Biochemist: The target is a topoisomerase II sequence from Gammaproteobacteria: MARIVIDVNLSAFKYKEMYKGTVKNLVAHSRDGRKVQLPLIAFQKFVTHHGLYGSFEVEFDENKKLIGINKIS

The starting binder is an antibody Fv: VH: EVQLVQSGAEVKKPGESLKISCKGSGYSFTNYDIAWVRQMPGKGLEWMGMIFLILDVERYSPSFQGQVTISADKSITTAYLQWSSLKASDTAMYYCARNDVKSFIPLDYWGQGTLVTVSS VL: DIVMTQTPLSSPVTLGQPASISCRSSQSLDIIPIYRPLSWLQQRPGQPPRLLIYKVSNRFSGVPDRFSGSGAGTDFTLKISRVEAEDVGVYYCMQHLQLPYTFGGGTKVEIK

Backbone model:
């Protein structure tokens, strides 16, 4: 199992554009510098009127499948 | 208790406009999505689209993009489905359903349905 | 779009006997294992659909324990351990991994 931390800063405007379009993945950089693609739908529960903002701990299984997301700030 | 109450049955002619409604009660309306689902006579279910009420943004199934408009009025906890020009092929039952984004529980409560009949 | 294929189309069952309904998706639904975006709906004659099972195997509020769901990847099953008269209707699987949400074609359960 692997855990990474990502910081997400998507304005309401940008999130709405992604939601209306064909975008399925959020592209983020982990704090250790790696580029990751994560399912946008997995983050929808964290969206507010301001958009999608926060630091998230993301957990992967041995097959690199997303098994956990926790908002840490 | 959670309820979705839809507007009454409609009999229309081709070319007429129509706006049907879905009023939510018993829950915090803006914290959930509202989906619209079509069921043609004797057929299965088709997801038409959904409105994400926190951001007031809609997404349509490709089959329905440009064919209908989904909207909502948060002040009266009501979602809408509308056509600018009805066709006979729009004859169907139309359901609204609630989508629980926070819990990932889709379409947990359903409206009673609105029968739309379009005939000349 | 993810295509959902249900079998059988019709399932006539003797009262008190089990029923089993299969659903296959055109792509794996296991991208997010904790999310498990496969649900089952029931539509009784003349009624709107209602949610039976969410996240593959979780019964929704008010659903009897004779209903159970299982599966992973592309293959999912709804079972009714002992069919009762009130279970007559059409059952749909639905994926909500991505938009548009898509339904299986339905399975009609009826008493023979």
């Amino acid at each position: 199992m692997a855990r990474i931390v990502i910081d997400v800063n998507l304005s309401a405007f940008k999130y709405k554009e992604m939601y209306k379009g064909t975008v399925k993945n959020l592209v983020a950089h982990s704090r250790d510098g790696r580029k990751v693609q994560l399912p946008l739908i997995a983050f929808q529960k964290f969206v507010t009127h301001h958009g999608l903002y926060g630091s998230f701990e993301v957990e992967f299984d041995e097959n690199k499948k997303l098994i956990g997301i926790n908002k840490i700030s | 208790e959670v309820q979705l109450v839809q507007s009454g049955a409609e009999v229309k002619k081709p070319g007429e406009s129509l706006k049907i409604s879905c009023k939510g009660s018993g829950y915090s309306f803006t914290n959930y999505d509202i989906a619209w689902v079509r069921q043609m006579p004797g057929k299965g279910l088709e997801w038409m689209g959904m409105i994400f009420l926190i951001l007031d943004v809609e997404r349509y199934s490709p089959s329905f993009q440009g064919q209908v408009t989904i909207s909502a009025d948060k002040s009266i906890t009501t979602a809408y489905l509308q056509w600018s020009s009805l066709k006979a092929s729009d004859t169907a039952m139309y359901y609204c359903a609630r989508n629980d984004v926070k819990s990932f529980i889709p379409l947990d409560y359903w409206g009673q349905g609105t029968l739309v009949t379009v005939s000349s | 779009d993810i295509v959902m294929t249900q079998t059988p189309l019709s399932s006539p069952v003797t009262l008190g006997q089990p029923a089993s309904i299969s659903c296959r998706s055109s792509q794996s639904l296991d991208i997010i294992p904790i999310y498990r975006p496969l649900s089952w709906l029931q539509q009784r004659p003349g009624q709107p659909p209602r949610l039976l099972i969410y996240k593959v195997s979780n019964r929704f509020s008010g659903v009897p324990d004779r209903f159970s769901g299982s599966g992973a990847g592309t293959d999912f099953t709804l079972k009714i351990s002992r069919v009762e008269a009130e279970d007559v209707g059409v059952y749909y699987c639905m994926q909500h991994l991505q938009l548009p949400y898509t339904f299986g074609g339905g399975t009609k359960v009826e008493i023979k």

Where do they meet?

Structural biologist: Numbering runs sequentially along each chain; antibody residues are labelled heavy or light, and the rest belong to the target. CDR-H2 covers the helix bearing Y15, K16 and Y19, plus the loop at V47. CDR-H3 meets Q44 and K45 on another helix, CDR-L1 lies against P39, I41, K65 and I67, and CDR-L3 reaches K24. The structures and every effect on binding are computational predictions, not measurements.

Biochemist: With the starting design as the reference, how would you classify heavy M50I: increased, decreased or unchanged binding?

Structural biologist: Sharply decreased, in the prediction. Heavy M50 in CDR-H2 only grazes Y19, yet the mutant cannot be placed reliably on the target. So slight a contact doesn't explain the loss.

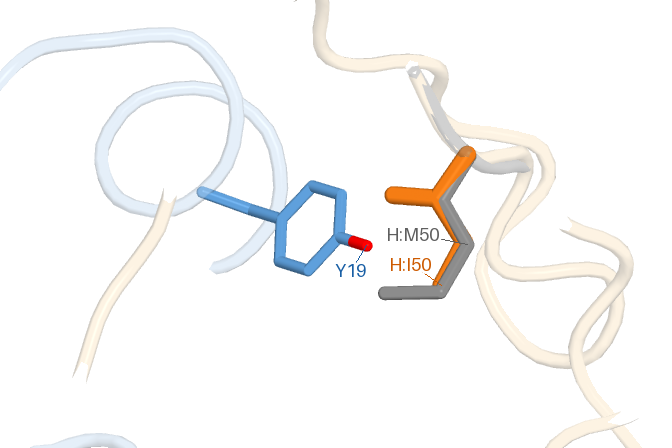
Heavy M50I laid onto the reference pose, with the old side chain gray, the new one orange and target Y19 blue. These views use one predicted model apiece and draw its polar contacts as dashes; the text counts only contacts that most of the models share.

Biochemist: True or false: heavy F104L would boost affinity.

Structural biologist: False; predicted affinity falls steeply. Heavy F104 in CDR-H3 rests against K45, and leucine leaves the binding mode uncertain. A flat ring may cover lysine's hydrocarbon stem better.

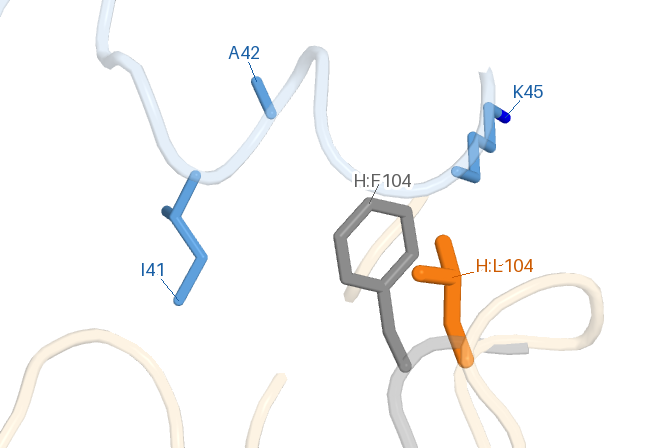
Heavy F104L with target I41, A42 and K45.

Biochemist: Is heavy L55F a gain-of-affinity replacement?

Structural biologist: No, it greatly reduces modelled affinity. Heavy L55 in CDR-H2 nestles among A12, Y15, K16, V47 and H49. Phenylalanine gives no convincing complex, perhaps because it overfills that space.

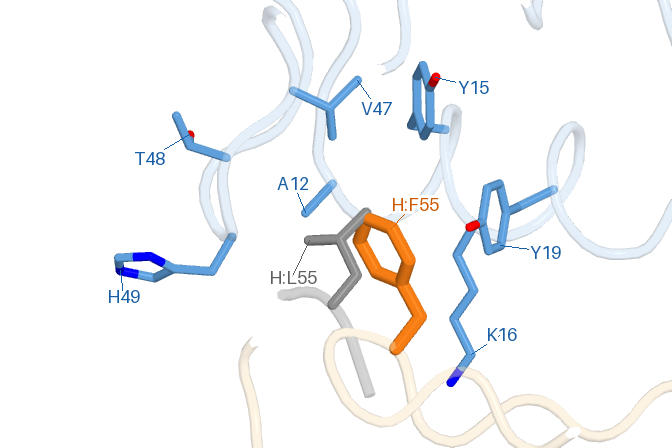
Heavy L55F among target A12, Y15, K16, V47 and H49.

Biochemist: Does heavy V101T increase binding, decrease it or leave it unchanged?

Structural biologist: Predicted binding decreases greatly. Heavy V101 in CDR-H3 leans on Q44 and K45, while the mutant has no dependable placement. Threonine is similar in size, so trading a methyl for a hydroxyl is the likely cost.

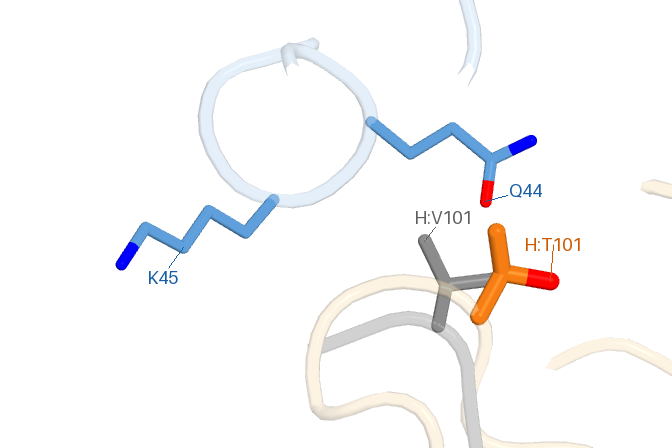
Heavy V101T beside target Q44 and K45.

Biochemist: True or false: heavy L55V would raise affinity.

Structural biologist: False; computed affinity drops a long way, with no clear bound arrangement. Valine is shorter than leucine and may fail to bridge the Y15 helix and the V47 loop.

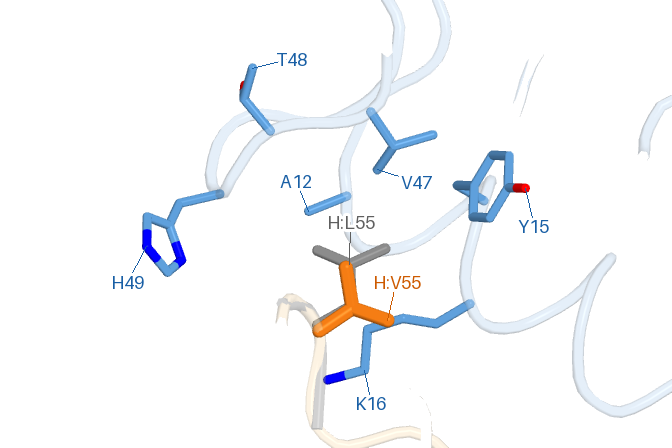
Heavy L55V laid onto the reference pose near target Y15, K16, V47 and H49.

Biochemist: Is heavy V57I a gain?

Structural biologist: No, a large loss is predicted. Heavy V57 in CDR-H2 fits against K16, Y19 and K20, and isoleucine leaves the complex unresolved. There may be no room for another carbon.

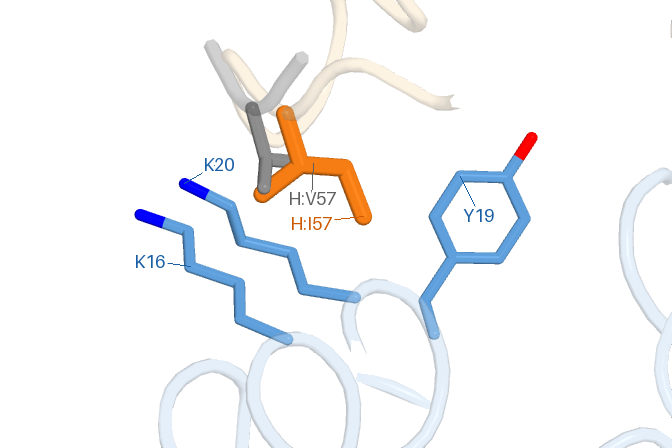
Heavy V57I with target K16, Y19 and K20.

Biochemist: How would you classify heavy R59D?

Structural biologist: As a large decrease in expected binding. Heavy R59 in CDR-H2 lies along Y19 and K20 and hydrogen-bonds to the backbone of Y19 and G21. The mutant finds no credible fit, plausibly because short, negative aspartate lacks arginine's reach and hydrogen-bond donors.

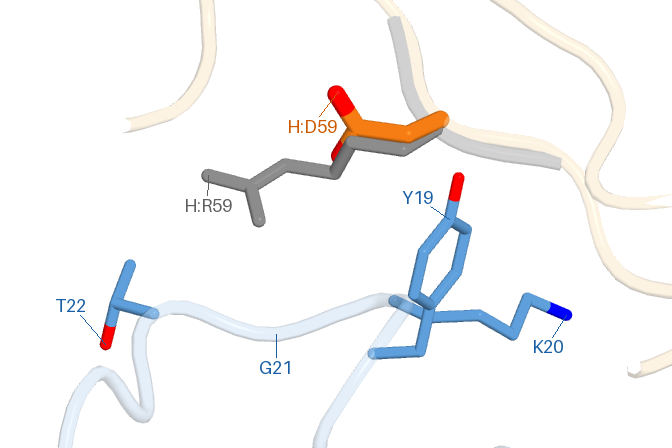
Heavy R59D laid onto the reference pose near target Y19, K20 and G21.

Biochemist: True or false: light I34F would strengthen binding.

Structural biologist: False; modelled binding is far weaker. Light I34 in CDR-L1 contacts I67 on a target strand. With phenylalanine the antibody's position becomes uncertain; the ring may be too bulky.

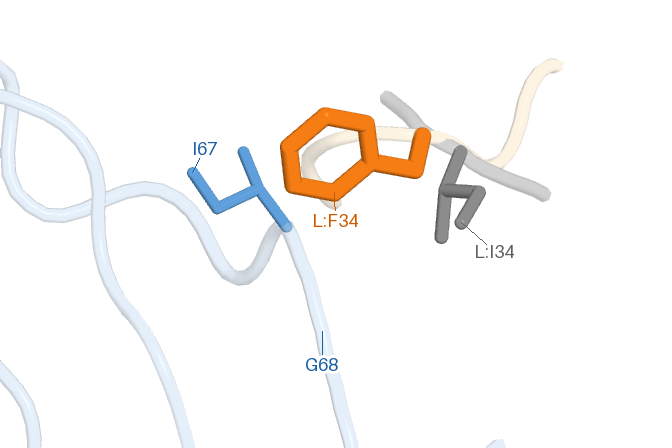
Light I34F laid onto the reference pose beside target I67 and G68.

Biochemist: Does heavy F52P gain affinity?

Structural biologist: No, predicted affinity plunges. Heavy F52 spans Y15, Y19, Q44 and V47, touching both helices, whereas proline yields no trustworthy complex. It removes the aromatic surface and could also distort CDR-H2.

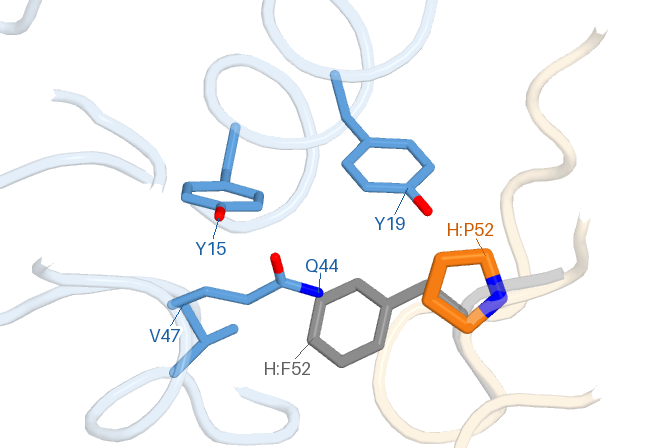
Heavy F52P laid onto the reference pose with target Y15, Y19, Q44 and V47.

Biochemist: Increased, decreased or unchanged for heavy E58R?

Structural biologist: Computed binding is greatly decreased. Heavy E58 in CDR-H2 merely brushes Y19 and K20, and the mutant has no settled orientation. A positive charge near K20 may be unfavorable, though the contacts say little.

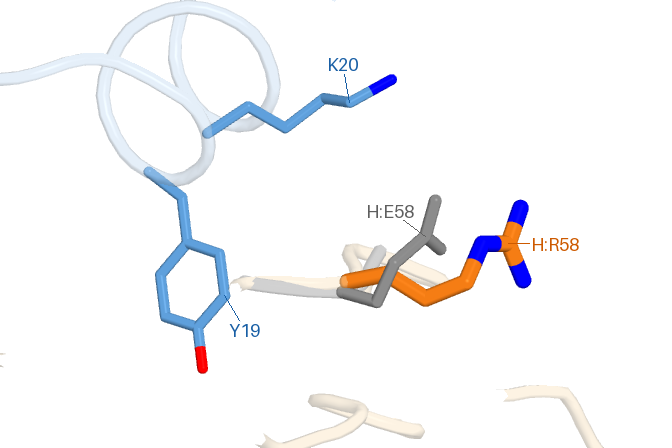
Heavy E58R laid onto the reference pose near target Y19 and K20.

Biochemist: True or false: light I31Q would boost affinity.

Structural biologist: True, predicted affinity rises greatly, and this mutant replaces the starting design as the reference. Light I31 in CDR-L1 skims K65 and L66, while glutamine's backbone hydrogen-bonds to the backbone of L66. Since the side chain doesn't make that bond, it probably helps indirectly, by letting the loop settle differently.

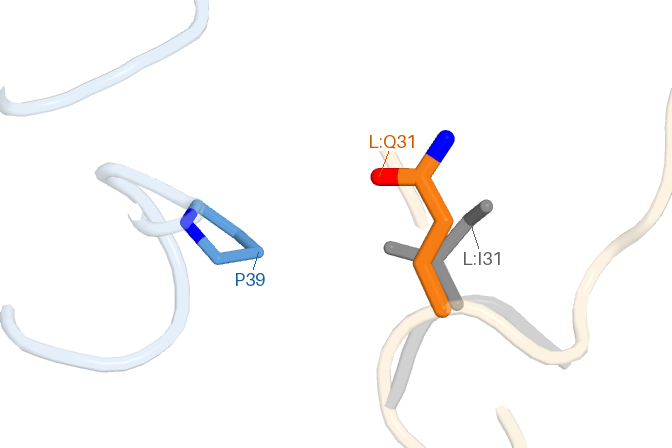
Light I31Q with target P39.

Biochemist: Is heavy L55I a gain-of-affinity replacement?

Structural biologist: No, modelled affinity is about unchanged, so leucine stays. Isoleucine loses H49 but keeps A12, Y15, K16 and V47, along with a backbone hydrogen bond to K16. Matching leucine's size may be what counts, although phenylalanine and valine are judged in a different background.

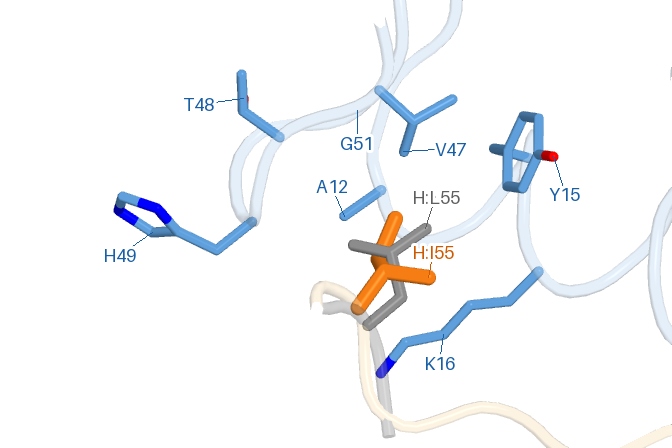
Heavy L55I among target A12, Y15, K16, V47 and H49.

Biochemist: How would you classify light Y35L?

Structural biologist: Predicted binding increases, making this the reference. Before the replacement, light Y35 in CDR-L1 touches A42 and hydrogen-bonds to K45. Leucine keeps only A42, and heavy V101 also loses its K45 contact. Those losses don't explain a gain, but a compact, nonpolar side chain may suit the surface at A42.

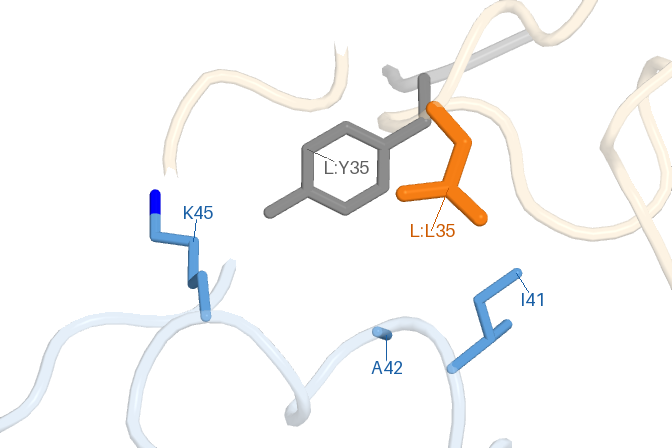
Light Y35L with target I41, A42 and K45.

Biochemist: True or false: light L97I would raise affinity.

Structural biologist: False; expected affinity stays roughly level, and the reference stands. Either side chain at this CDR-L3 position just grazes I41, so little changes at the interface.

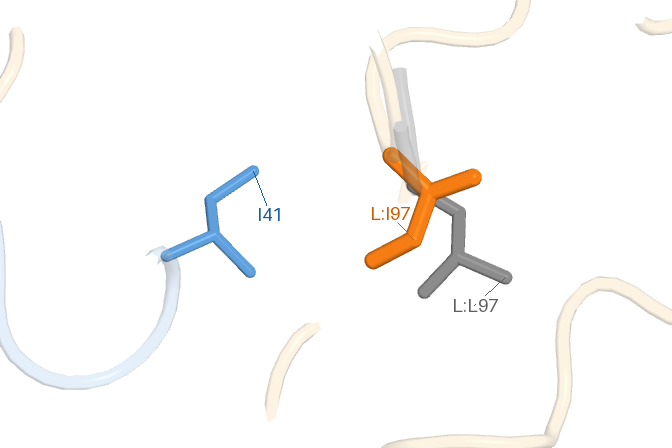
Light L97I beside target I41.

Biochemist: Is light L35H a gain?

Structural biologist: No, it reduces predicted affinity, so leucine remains. Histidine keeps A42 and adds I41, while heavy D33 gains a hydrogen bond to Q44 and heavy V101 regains K45. The added contacts don't account for the decline. Like tyrosine, histidine brings a polar ring, which may suit this nonpolar patch less well.

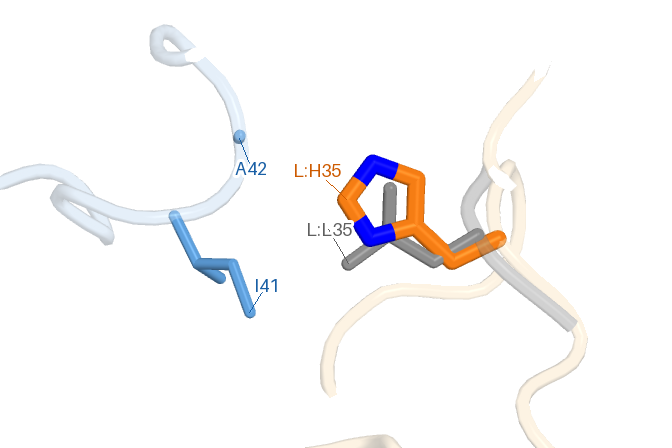
Light L35H beside target I41 and A42.

Biochemist: Increased, decreased or unchanged for heavy F104Y?

Structural biologist: Increased, by prediction, and it becomes the reference. Heavy F104 rests on I41 in the preceding reference; tyrosine lies against A42 and K45 and hydrogen-bonds to the A42 backbone. Keeping the ring, which leucine lacks, while adding a hydroxyl plausibly anchors CDR-H3. Heavy K102 also gains a backbone hydrogen bond to K45. Heavy D33 bonds to Q44 and heavy V101 meets K45, though both also happen with light L35H, so they seem insufficient alone.

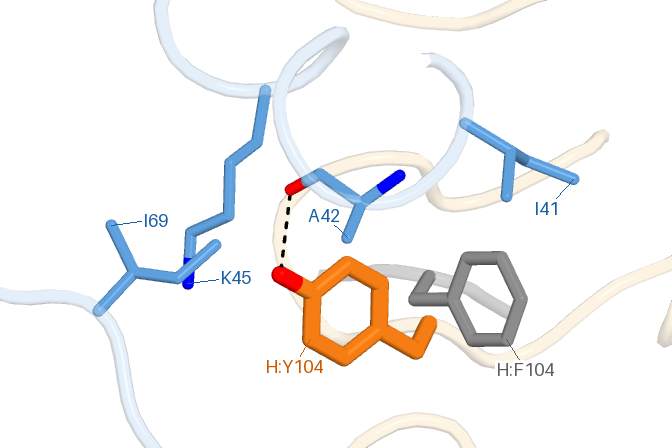
Heavy F104Y with target I41, A42, K45 and I69.

Biochemist: Which design ranks highest overall?

Structural biologist: The one with light I31Q/Y35L and heavy F104Y, predicted to bind far better than the start: VH: EVQLVQSGAEVKKPGESLKISCKGSGYSFTNYDIAWVRQMPGKGLEWMGMIFLILDVERYSPSFQGQVTISADKSITTAYLQWSSLKASDTAMYYCARNDVKSYIPLDYWGQGTLVTVSS VL: DIVMTQTPLSSPVTLGQPASISCRSSQSLDQIPILRPLSWLQQRPGQPPRLLIYKVSNRFSGVPDRFSGSGAGTDFTLKISRVEAEDVGVYYCMQHLQLPYTFGGGTKVEIK

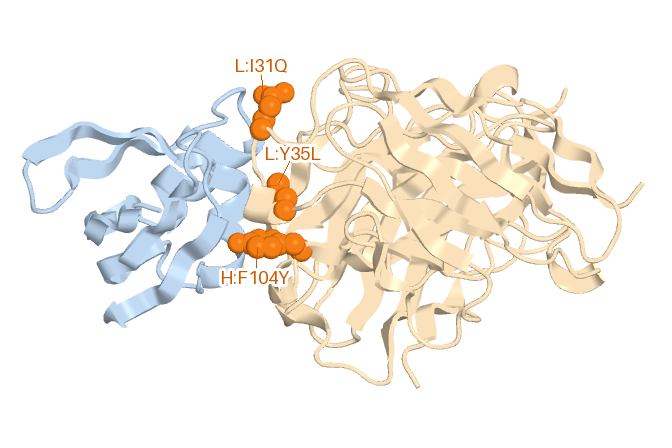
The whole final complex, with the target pale blue, the binder pale orange and side chains that differ from the start as orange spheres.

Biochemist: What does this target want from a binder?

Structural biologist: The predictions favor a closely fitted hydrophobic CDR-H2 against Y15, K16, Y19 and V47: an aromatic ring at heavy 52, leucine or isoleucine at heavy 55, and valine at heavy 57. Heavy R59 adds hydrogen bonds to the target backbone. Along the helix from A42 to K45, they favor nonpolar heavy V101 and a hydrogen-bonding ring, tyrosine, at heavy 104.

In CDR-L1 they prefer glutamine at light 31 and leucine at light 35. Light I34 covers L66 through I69 in the final complex, where it is the residue making the backbone bond to L66.

They disfavor extra bulk at heavy 55, heavy 57 and light 34, smaller side chains at heavy 55 and heavy 104, proline at heavy 52, and polar groups at heavy 101 and light 35. Charge reversals at heavy 58 and heavy 59 also fare badly, as does isoleucine for heavy M50, so even a residue with little target contact may not be free to change.